# Nanobody variants against a bacterial four helix bundle protein

The target was a bacterial four helix bundle protein: MDADEFKNRTRTFAIRVIRLVEALPKNQTAKVIGNQLLRCGTSVGANYRASCRAKSPADFIAKMAIVEEECDESIYWMELIAEAGLMNEKRLTDLKNEANEILSMVVASIKTARSRK

The starting nanobody, numbered sequentially along its chain, was: QVQLQESGGGLVQAGGSLRLSCTTSGFTLGFYDMSWFRQAPGEEREFVGAIDGFSDTTDYADSVEGRFTISRDNAKNTFYLQMNSLKTEDTAVYYCARTKMTSDLRATVSDADVWGQGTQVTVSS

Backbone model:
């Protein structure tokens, strides 16, 4: 998958996160958890774009590590949303699977970049 | 440019079956829930059922549960309403709608931001 394809994929993921957060109940717990998911889920694509402008292989690896963290954190907040009963788990399954696929590709990218150092 | 087009309506005998299609264009299905509504003469539009934008999860109005099934084909940008064991009270214009997500999948008319033109289903005794 080339960089333009991955930029689009992470942007699509961000939009799906936005839709999910908009669907949460209007209570304090949903507000707090939803804000966390919104921040990290939209940051995946933003930090990937930053990694595409990296100044060095080490800079690329550092920025991709942030993408990895934000993606993994997004999965955590989606799991809490389901466990807290804020949304039916089945409504989260496809987005969690997409987050896991993005995470796997980011991890593979970091490994490749480290092997070239 | 967002468009929804229903098809498959018609006249059917009570106890019969009919399959409605909703072909979509101009948006990504996974970003939205898709719902079916219906309107009998002199009545308000009522929720029939919905399919989740993220999964194959469906939900139905009590009056149709067990008889109607919603499915989708993402490759064709189409979703379907399979109606079985039809009753005369199922006679209505059926609308597909793009709806904003909610936590429990059920939608109201105010949740819909795009509607199809509707297709007539008439169930004769």
């Amino acid at each position: 998958m080339d960089a333009d394809e991955f930029k689009n994929r992470t942007r699509t993921f961000a939009i799906r996160v936005i839709r999910l957060v908009e669907a949460l109940p209007k209570n304090q717990t949903a507000k707090v958890i939803g804000n966390q998911l919104l921040r990290c889920g939209t940051s995946v694509g933003a930090n990937y774009r930053a990694s595409c402008r990296a100044k060095s292989p080490a800079d690329f690896i550092a920025k991709m590590a942030i993408v990895e963290e934000e993606c993994d954190e997004s999965i955590y907040w989606m799991e809490l949303i389901a466990e807290a009963g804020l949304m039916n788990e089945k409504r989260l399954t496809d987005l969690k699977n997409e987050a896991n696929e993005i995470l796997s590709m980011v991890v593979a990218s970091i490994k490749t970049a480290r092997s070239r150092k | 440019q967002v468009q929804l087009q229903e098809s498959g309506g018609g006249l059917v005998q009570a106890g019969g079956s009919l399959r409605l299609s909703c072909t979509t264009s101009g948006f990504t299905l996974g970003f939205y829930d898709m719902s079916w509504f219906r309107q009998a003469p002199g009545e308000e539009r009522e929720f029939v059922g919905a399919i989740d934008g993220f999964s194959d999860t469906t939900d139905y109005a009590d009056s149709v549960e067990g008889r109607f099934t919603i499915s989708r084909d993402n490759a064709k940008n189409t979703f379907y309403l399979q109606m079985n064991s039809l009753k005369t009270e199922d006679t209505a214009v059926y609308y597909c709608a793009r709806t904003k997500m909610t936590s429990d999948l059920r939608a109201t008319v105010s949740d819909a931001d795009v509607w199809g033109q509707g297709t007539q289903v008439t169930v004769s005794s």

All structures and binding outcomes described here were computed, and none was measured.

## CDR3 and CDR1 around target R91 and R19

The replacement T102L in CDR3 left the starting design as the better predicted binder. Binder T102 had hydrogen-bonded through its backbone to target R91. Leucine offers the same backbone groups, but the variant could not be placed reliably on the target, so its contacts gave no explanation.

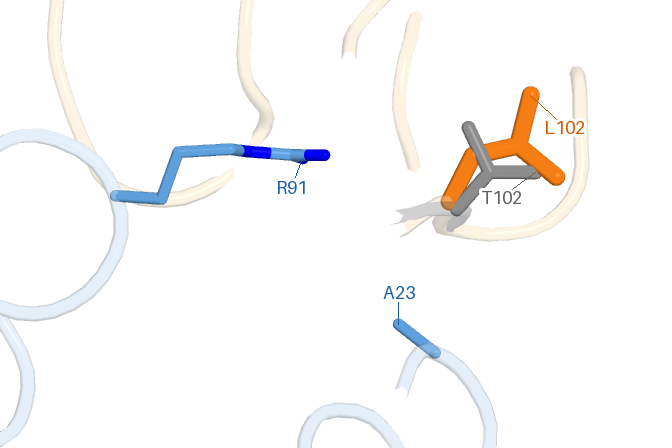
Binder T102L near target A23 and R91, with the old side chain in gray, the new one in orange and target residues in blue. These views use one predicted model apiece and draw its polar contacts as dashes; the description keeps to bonds found in a majority of the models.

With Y32R introduced in CDR1, predicted affinity held about steady, and the starting design was kept. The tyrosine's hydrogen bond to target R19 gave way to a close approach of like charges. Elsewhere, binder D59 gained a salt bridge with target K90, which may have offset both that repulsion and the lost packing of binder D52 against target R91.

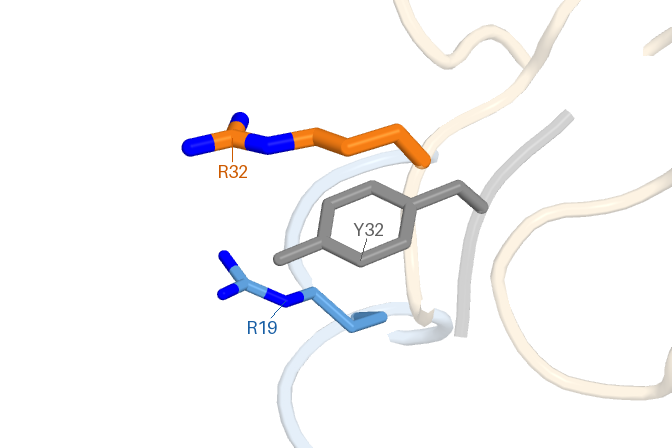
Binder Y32R beside target R19.

The variant combining F31D and S103V behaved in the model as a severely compromised binder. Binder F31 had rested against target T12, I15 and R16, while binder S103 had touched target P25 and made a backbone hydrogen bond with A23. No dependable binding mode emerged. Exchanging an aromatic ring for a charge beside target I15 may have been costly, but neither replacement was tested alone.

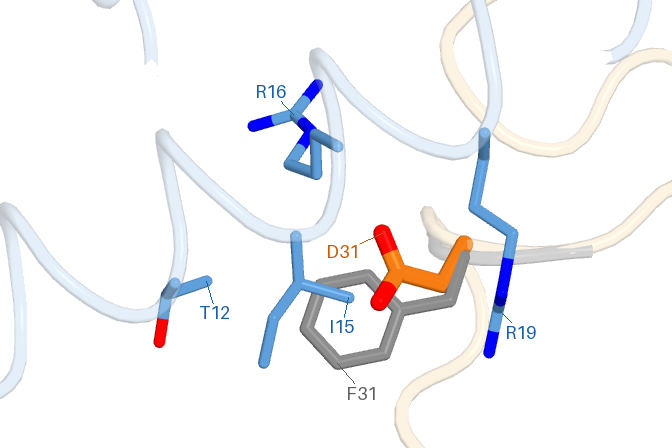
Binder F31D, overlaid on the earlier design's pose, with target T12, I15, R16 and R19.

## CDR3 and the target loop from G85 to N88

In the predictions, S103K appeared to boost binding, and this variant became the current lead. In place of the serine's contacts with target A23 and P25, the lysine hydrogen-bonded to the backbone of target G85 and lay against M87. Its length probably brought this loop within reach. Binder D104 also gained a backbone hydrogen bond to target R91, while binder D52 and F54 lost their packing against target R91 and L20, respectively.

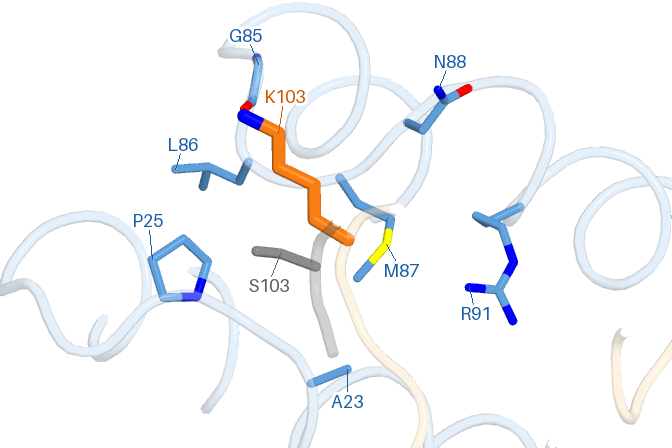
Binder S103K with target A23, P25, the G85 to N88 loop and R91.

K103F probably gave a better binder, as modelled, and was carried forward. The hydrogen bond to target G85 disappeared, but the phenylalanine spread across target L86, M87 and N88, and binder D104 gained a hydrogen bond to N88. A broad ring seemed to suit this partly hydrophobic loop better than a flexible, charged chain.

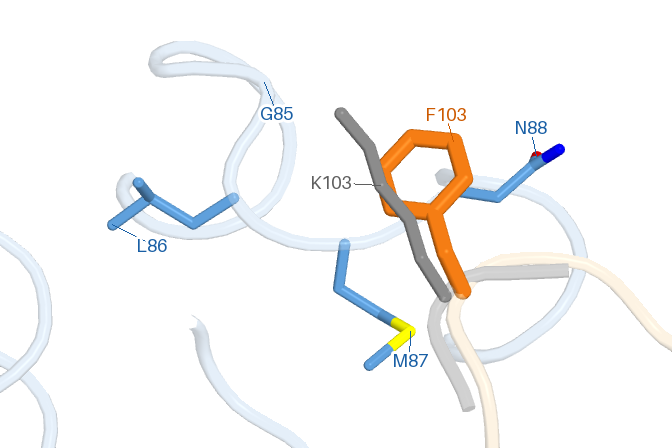
Binder K103F with target G85, L86, M87 and N88.

F103I left the current lead as much the stronger predicted binder. The isoleucine met target R19 and L20 instead of the loop, and the nanobody shifted. Binder Y32 stopped packing against target R19, and binder D104 lost its hydrogen bond to target N88. Hydrophobicity alone was apparently insufficient, perhaps because a short, branched side chain could not span the loop.

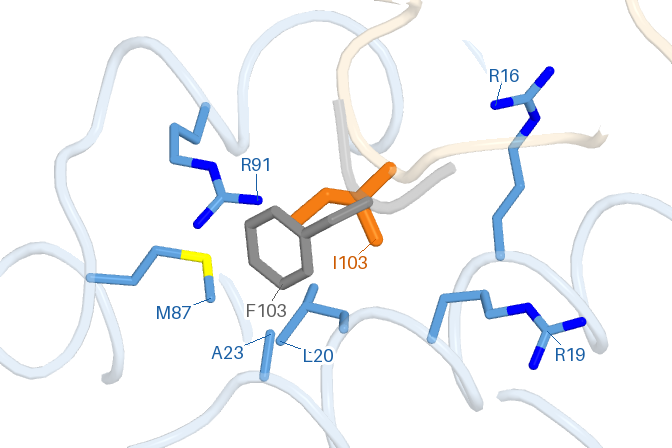
Binder F103I, with the old binder overlaid on the new pose, near target R16, R19, L20, A23, M87 and R91.

## CDR2 and CDR3 across the target helices and loop

With G53D and F54L introduced together in CDR2, predicted affinity fell sharply. Binder G53 had made no consistent target contact, and binder F54 had leaned on target R16. The variant had no reliable placement. Glycine permits tight turns and close approaches that aspartate may have obstructed, although the effects of the two replacements could not be separated.

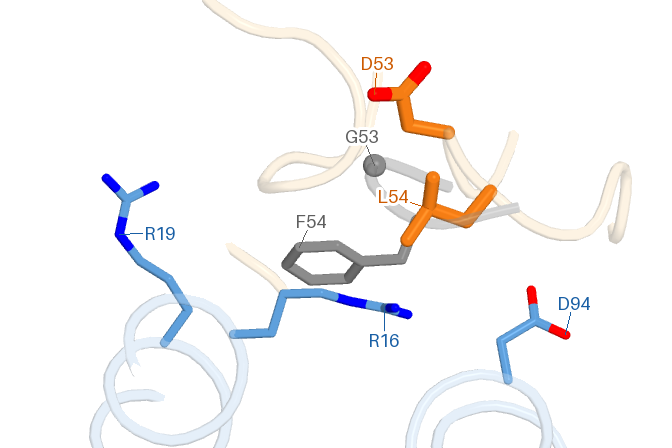
Binder G53D and F54L with target R16, R19 and D94.

Variant M101L behaved as a weaker binder in the calculation. The CDR3 methionine had nestled among target L20, A23, M87 and R91, whereas leucine packed only against R19. Binder Y32 also lost its packing with target R19, and binder S55 its hydrogen bond to target D94. The longer, unbranched methionine probably fitted better where the helices and loop met.

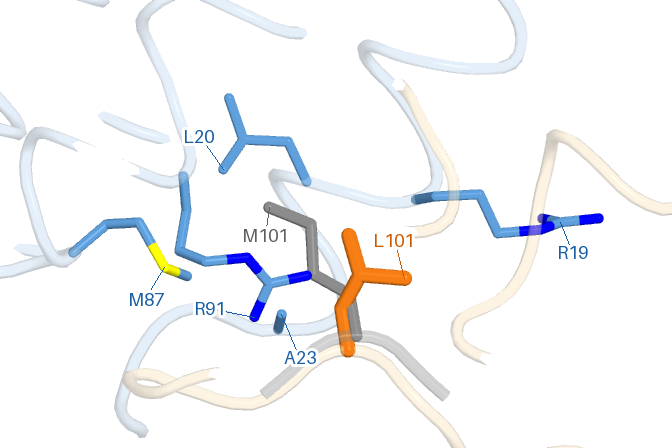
Binder M101L among target R19, L20, A23, M87 and R91.

According to the model, F103R appeared to compromise binding. Arginine reproduced the earlier lysine's contacts, hydrogen-bonding to the backbone of target G85 and touching M87, but gave up the ring's packing against target L86 and N88. This supported the inference that covering the loop was worth more than a polar contact at its edge.

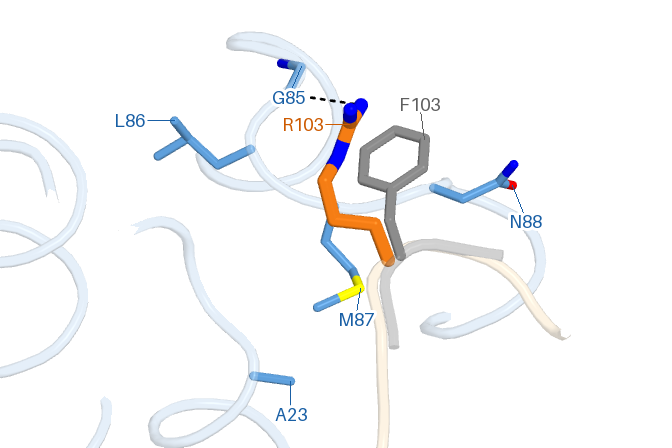
Binder F103R with target A23 and the G85 to N88 loop.

M101Y was probably a change for the worse in predicted binding. Tyrosine kept the methionine's contacts with target L20, A23 and R91, added R19 and hydrogen-bonded to the R91 backbone, while binder F54 gained packing against target D94. Contact with target M87 was lost, however. That loss, or the rigidity of the ring, may have outweighed the gains.

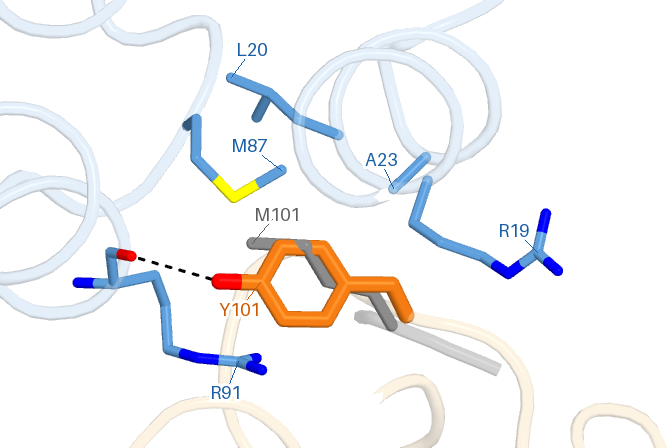
Binder M101Y among target R19, L20, A23, M87 and R91.

D104W left the current lead far ahead in predicted binding. The binder's aspartate had hydrogen-bonded to target N88 and, through its backbone, to R91. With tryptophan, the model settled on no convincing complex. A bulky indole may have been hard to accommodate at this polar site.

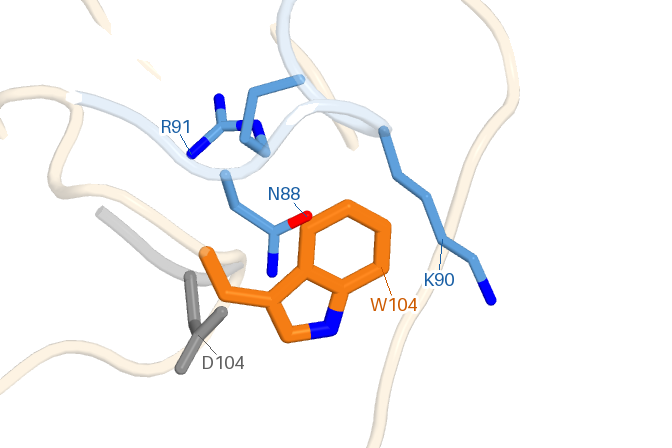
Binder D104W, overlaid on the earlier design's pose, with target N88, K90 and R91.

## CDR1 and CDR2 along the target helix bearing R19

With F54I introduced, computed affinity fell. The binder's phenylalanine had lain against target R16, whereas isoleucine touched target D94 on another helix. Aromatic rings pair well with arginine, and an aliphatic group beside a carboxylate was probably a poor exchange.

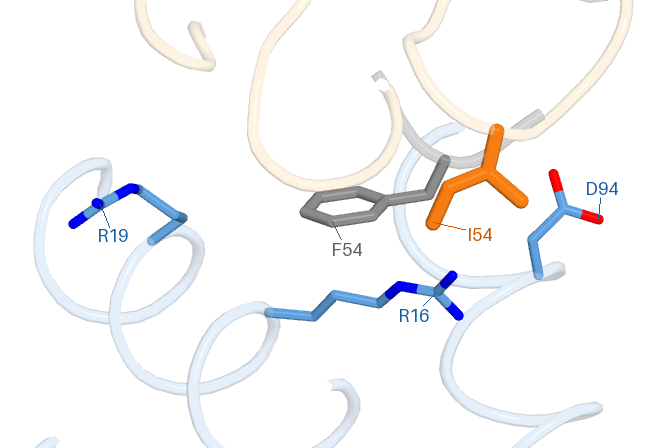
Binder F54I with target R16, R19 and D94.

The variant carrying G30I and F54L behaved as an improved binder in the model and became the current lead. Binder G30 had lacked a steady contact, but isoleucine packed against target I15 and made a backbone hydrogen bond to R19. Binder residue 54 moved from target R16 to R19.

The nanobody shifted as well. Binder L29 gained a backbone hydrogen bond to target R19, binder Y32 lost its earlier hydrogen bond to that residue, and binder F31 moved from target T12 and I15 to I18 and R19. A new hydrophobic anchor and closer enclosure of R19 plausibly helped, but neither replacement could be credited alone.

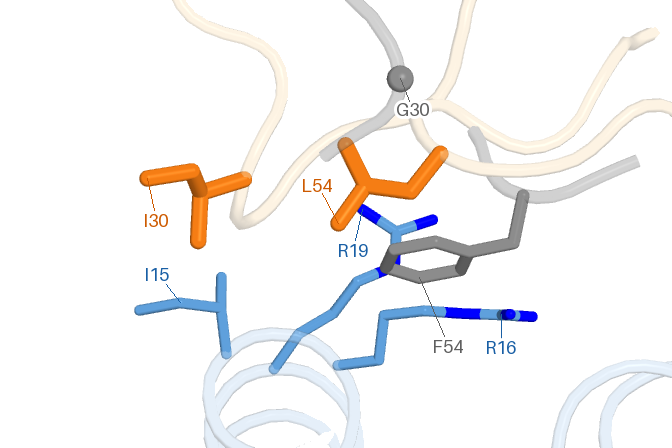
Binder G30I and F54L with target I15, R16 and R19.

In the predictions, G53F appeared to compromise binding severely. The glycine had only grazed target R19, whereas phenylalanine pressed against R16 and the nanobody moved. Binder F31 returned to target T12 and I15 and gained a backbone hydrogen bond to R19, but binder L29 and I30 lost theirs, and I30 left target I15. Bulk at position 53 seemed to undo the CDR1 arrangement.

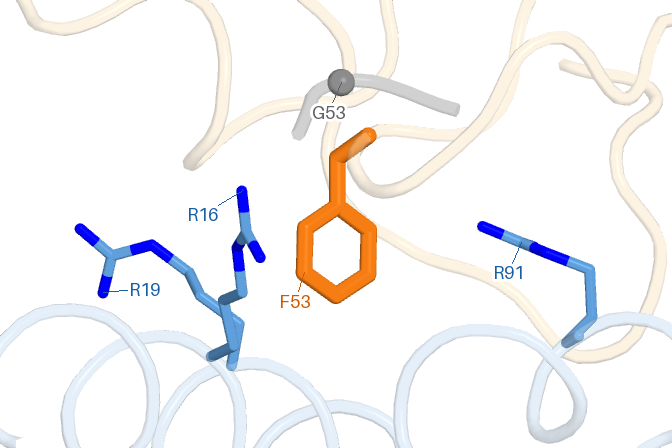
Binder G53F with target R16, R19 and R91.

## The CDRs surrounding target R19 and R91

F31W together with L105V probably made a much poorer binder, as modelled. Tryptophan kept the phenylalanine's contacts with target R19 and E22 but lost I18. Valine, like leucine, touched target R91, and binder D104 gained a backbone hydrogen bond there. Losing the hydrophobic I18 contact may have mattered, but these modest changes did not explain so large a decline.

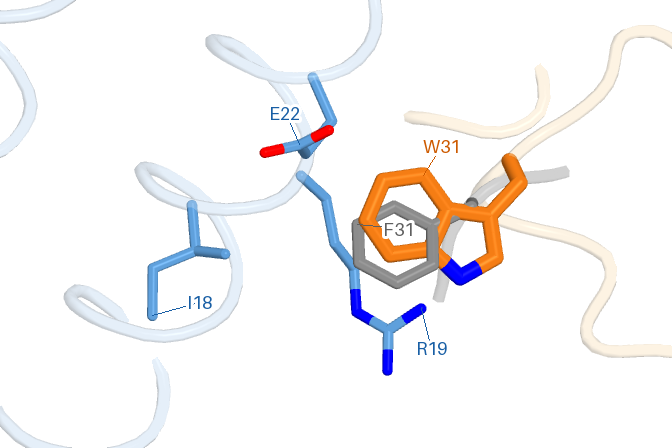
Binder F31W with target I18, R19 and E22.

Pairing D52Y with D104S left the current lead as the better predicted binder by a wide margin. Binder D52 had formed salt bridges with target R19 and R91, and binder D104 had sat against target N88. The variant could not be positioned with confidence. Removing negative charges from a surface facing arginines was a plausible cause, though each replacement's share was unknown.

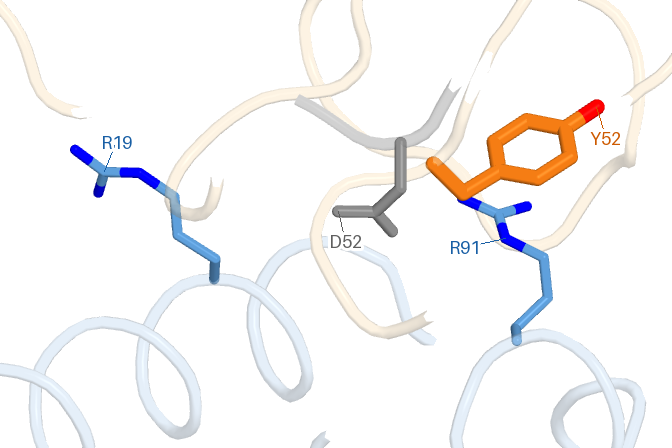
Binder D52Y with target R19 and R91.

With M101W and D104W introduced, expected affinity dropped steeply. Binder M101 had contacted target R19, A23 and R91, and binder D104 had touched target N88. No trustworthy arrangement was found for the variant, possibly because of crowding. D104W alone had been very damaging in an earlier lead, so the result said little about M101W itself.

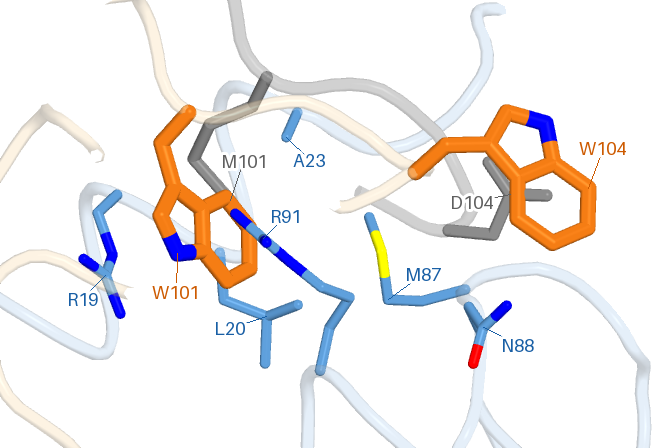
Binder M101W and D104W with target R19, L20, A23, M87, N88 and R91.

Variant D52Q behaved as a compromised binder in the prediction. The aspartate's salt bridges with target R19 and R91 were lost, and glutamine lay against target R16 in a different binding mode. Because glutamine is polar but neutral, the result suggested that negative charge here helped to hold the nanobody in position.

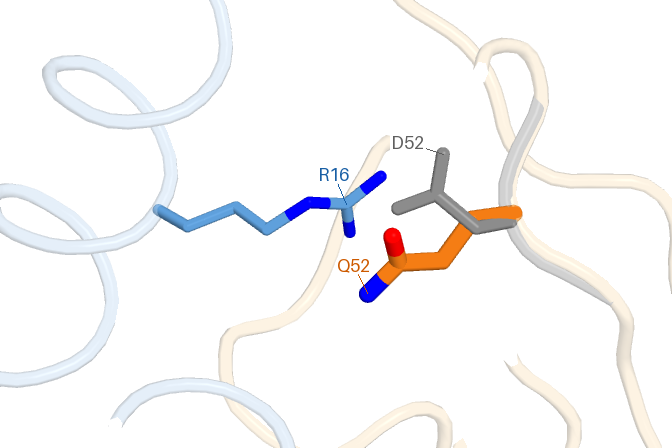
Binder D52Q, with the old binder overlaid on the new pose, beside target R16.

## The interface as a whole

The best design carried G30I, F54L and S103F, the last reached by way of lysine. It was predicted to bind far better than the starting nanobody, and its interface was modelled with confidence.

Its sequence was: QVQLQESGGGLVQAGGSLRLSCTTSGFTLIFYDMSWFRQAPGEEREFVGAIDGLSDTTDYADSVEGRFTISRDNAKNTFYLQMNSLKTEDTAVYYCARTKMTFDLRATVSDADVWGQGTQVTVSS

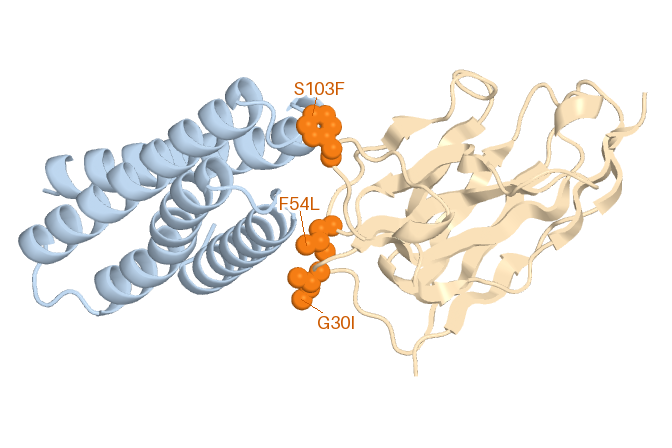
The final complex, with the target in pale blue, the binder in pale orange and side chains differing from the start as orange spheres.

The predictions favored a binder that surrounded target R19 and R91 with negative charge, backbone hydrogen bonds and nonpolar packing. Binder D33 and D52 formed salt bridges with both arginines. The backbones of binder L29, I30 and Y32 bonded to target R19, and that of binder T102 to target R91, while binder L54 and L105 lay against R19 and R91, respectively. Nearby, binder D59 paired with target K90.

Around this center, the preferred hydrophobic side chains had particular shapes. Binder I30 and F31 covered target I15 and I18, with I30 favored in combination with L54. Flexible methionine at binder position 101 outperformed leucine and tyrosine, and phenylalanine at 103 best suited target L86, M87 and N88.

The predictions also favored keeping binder G53, T102 and D104. They argued against neutralizing D52, adding bulk at 53 or 104, and exchanging the ring at 103 for a branched or positively charged side chain.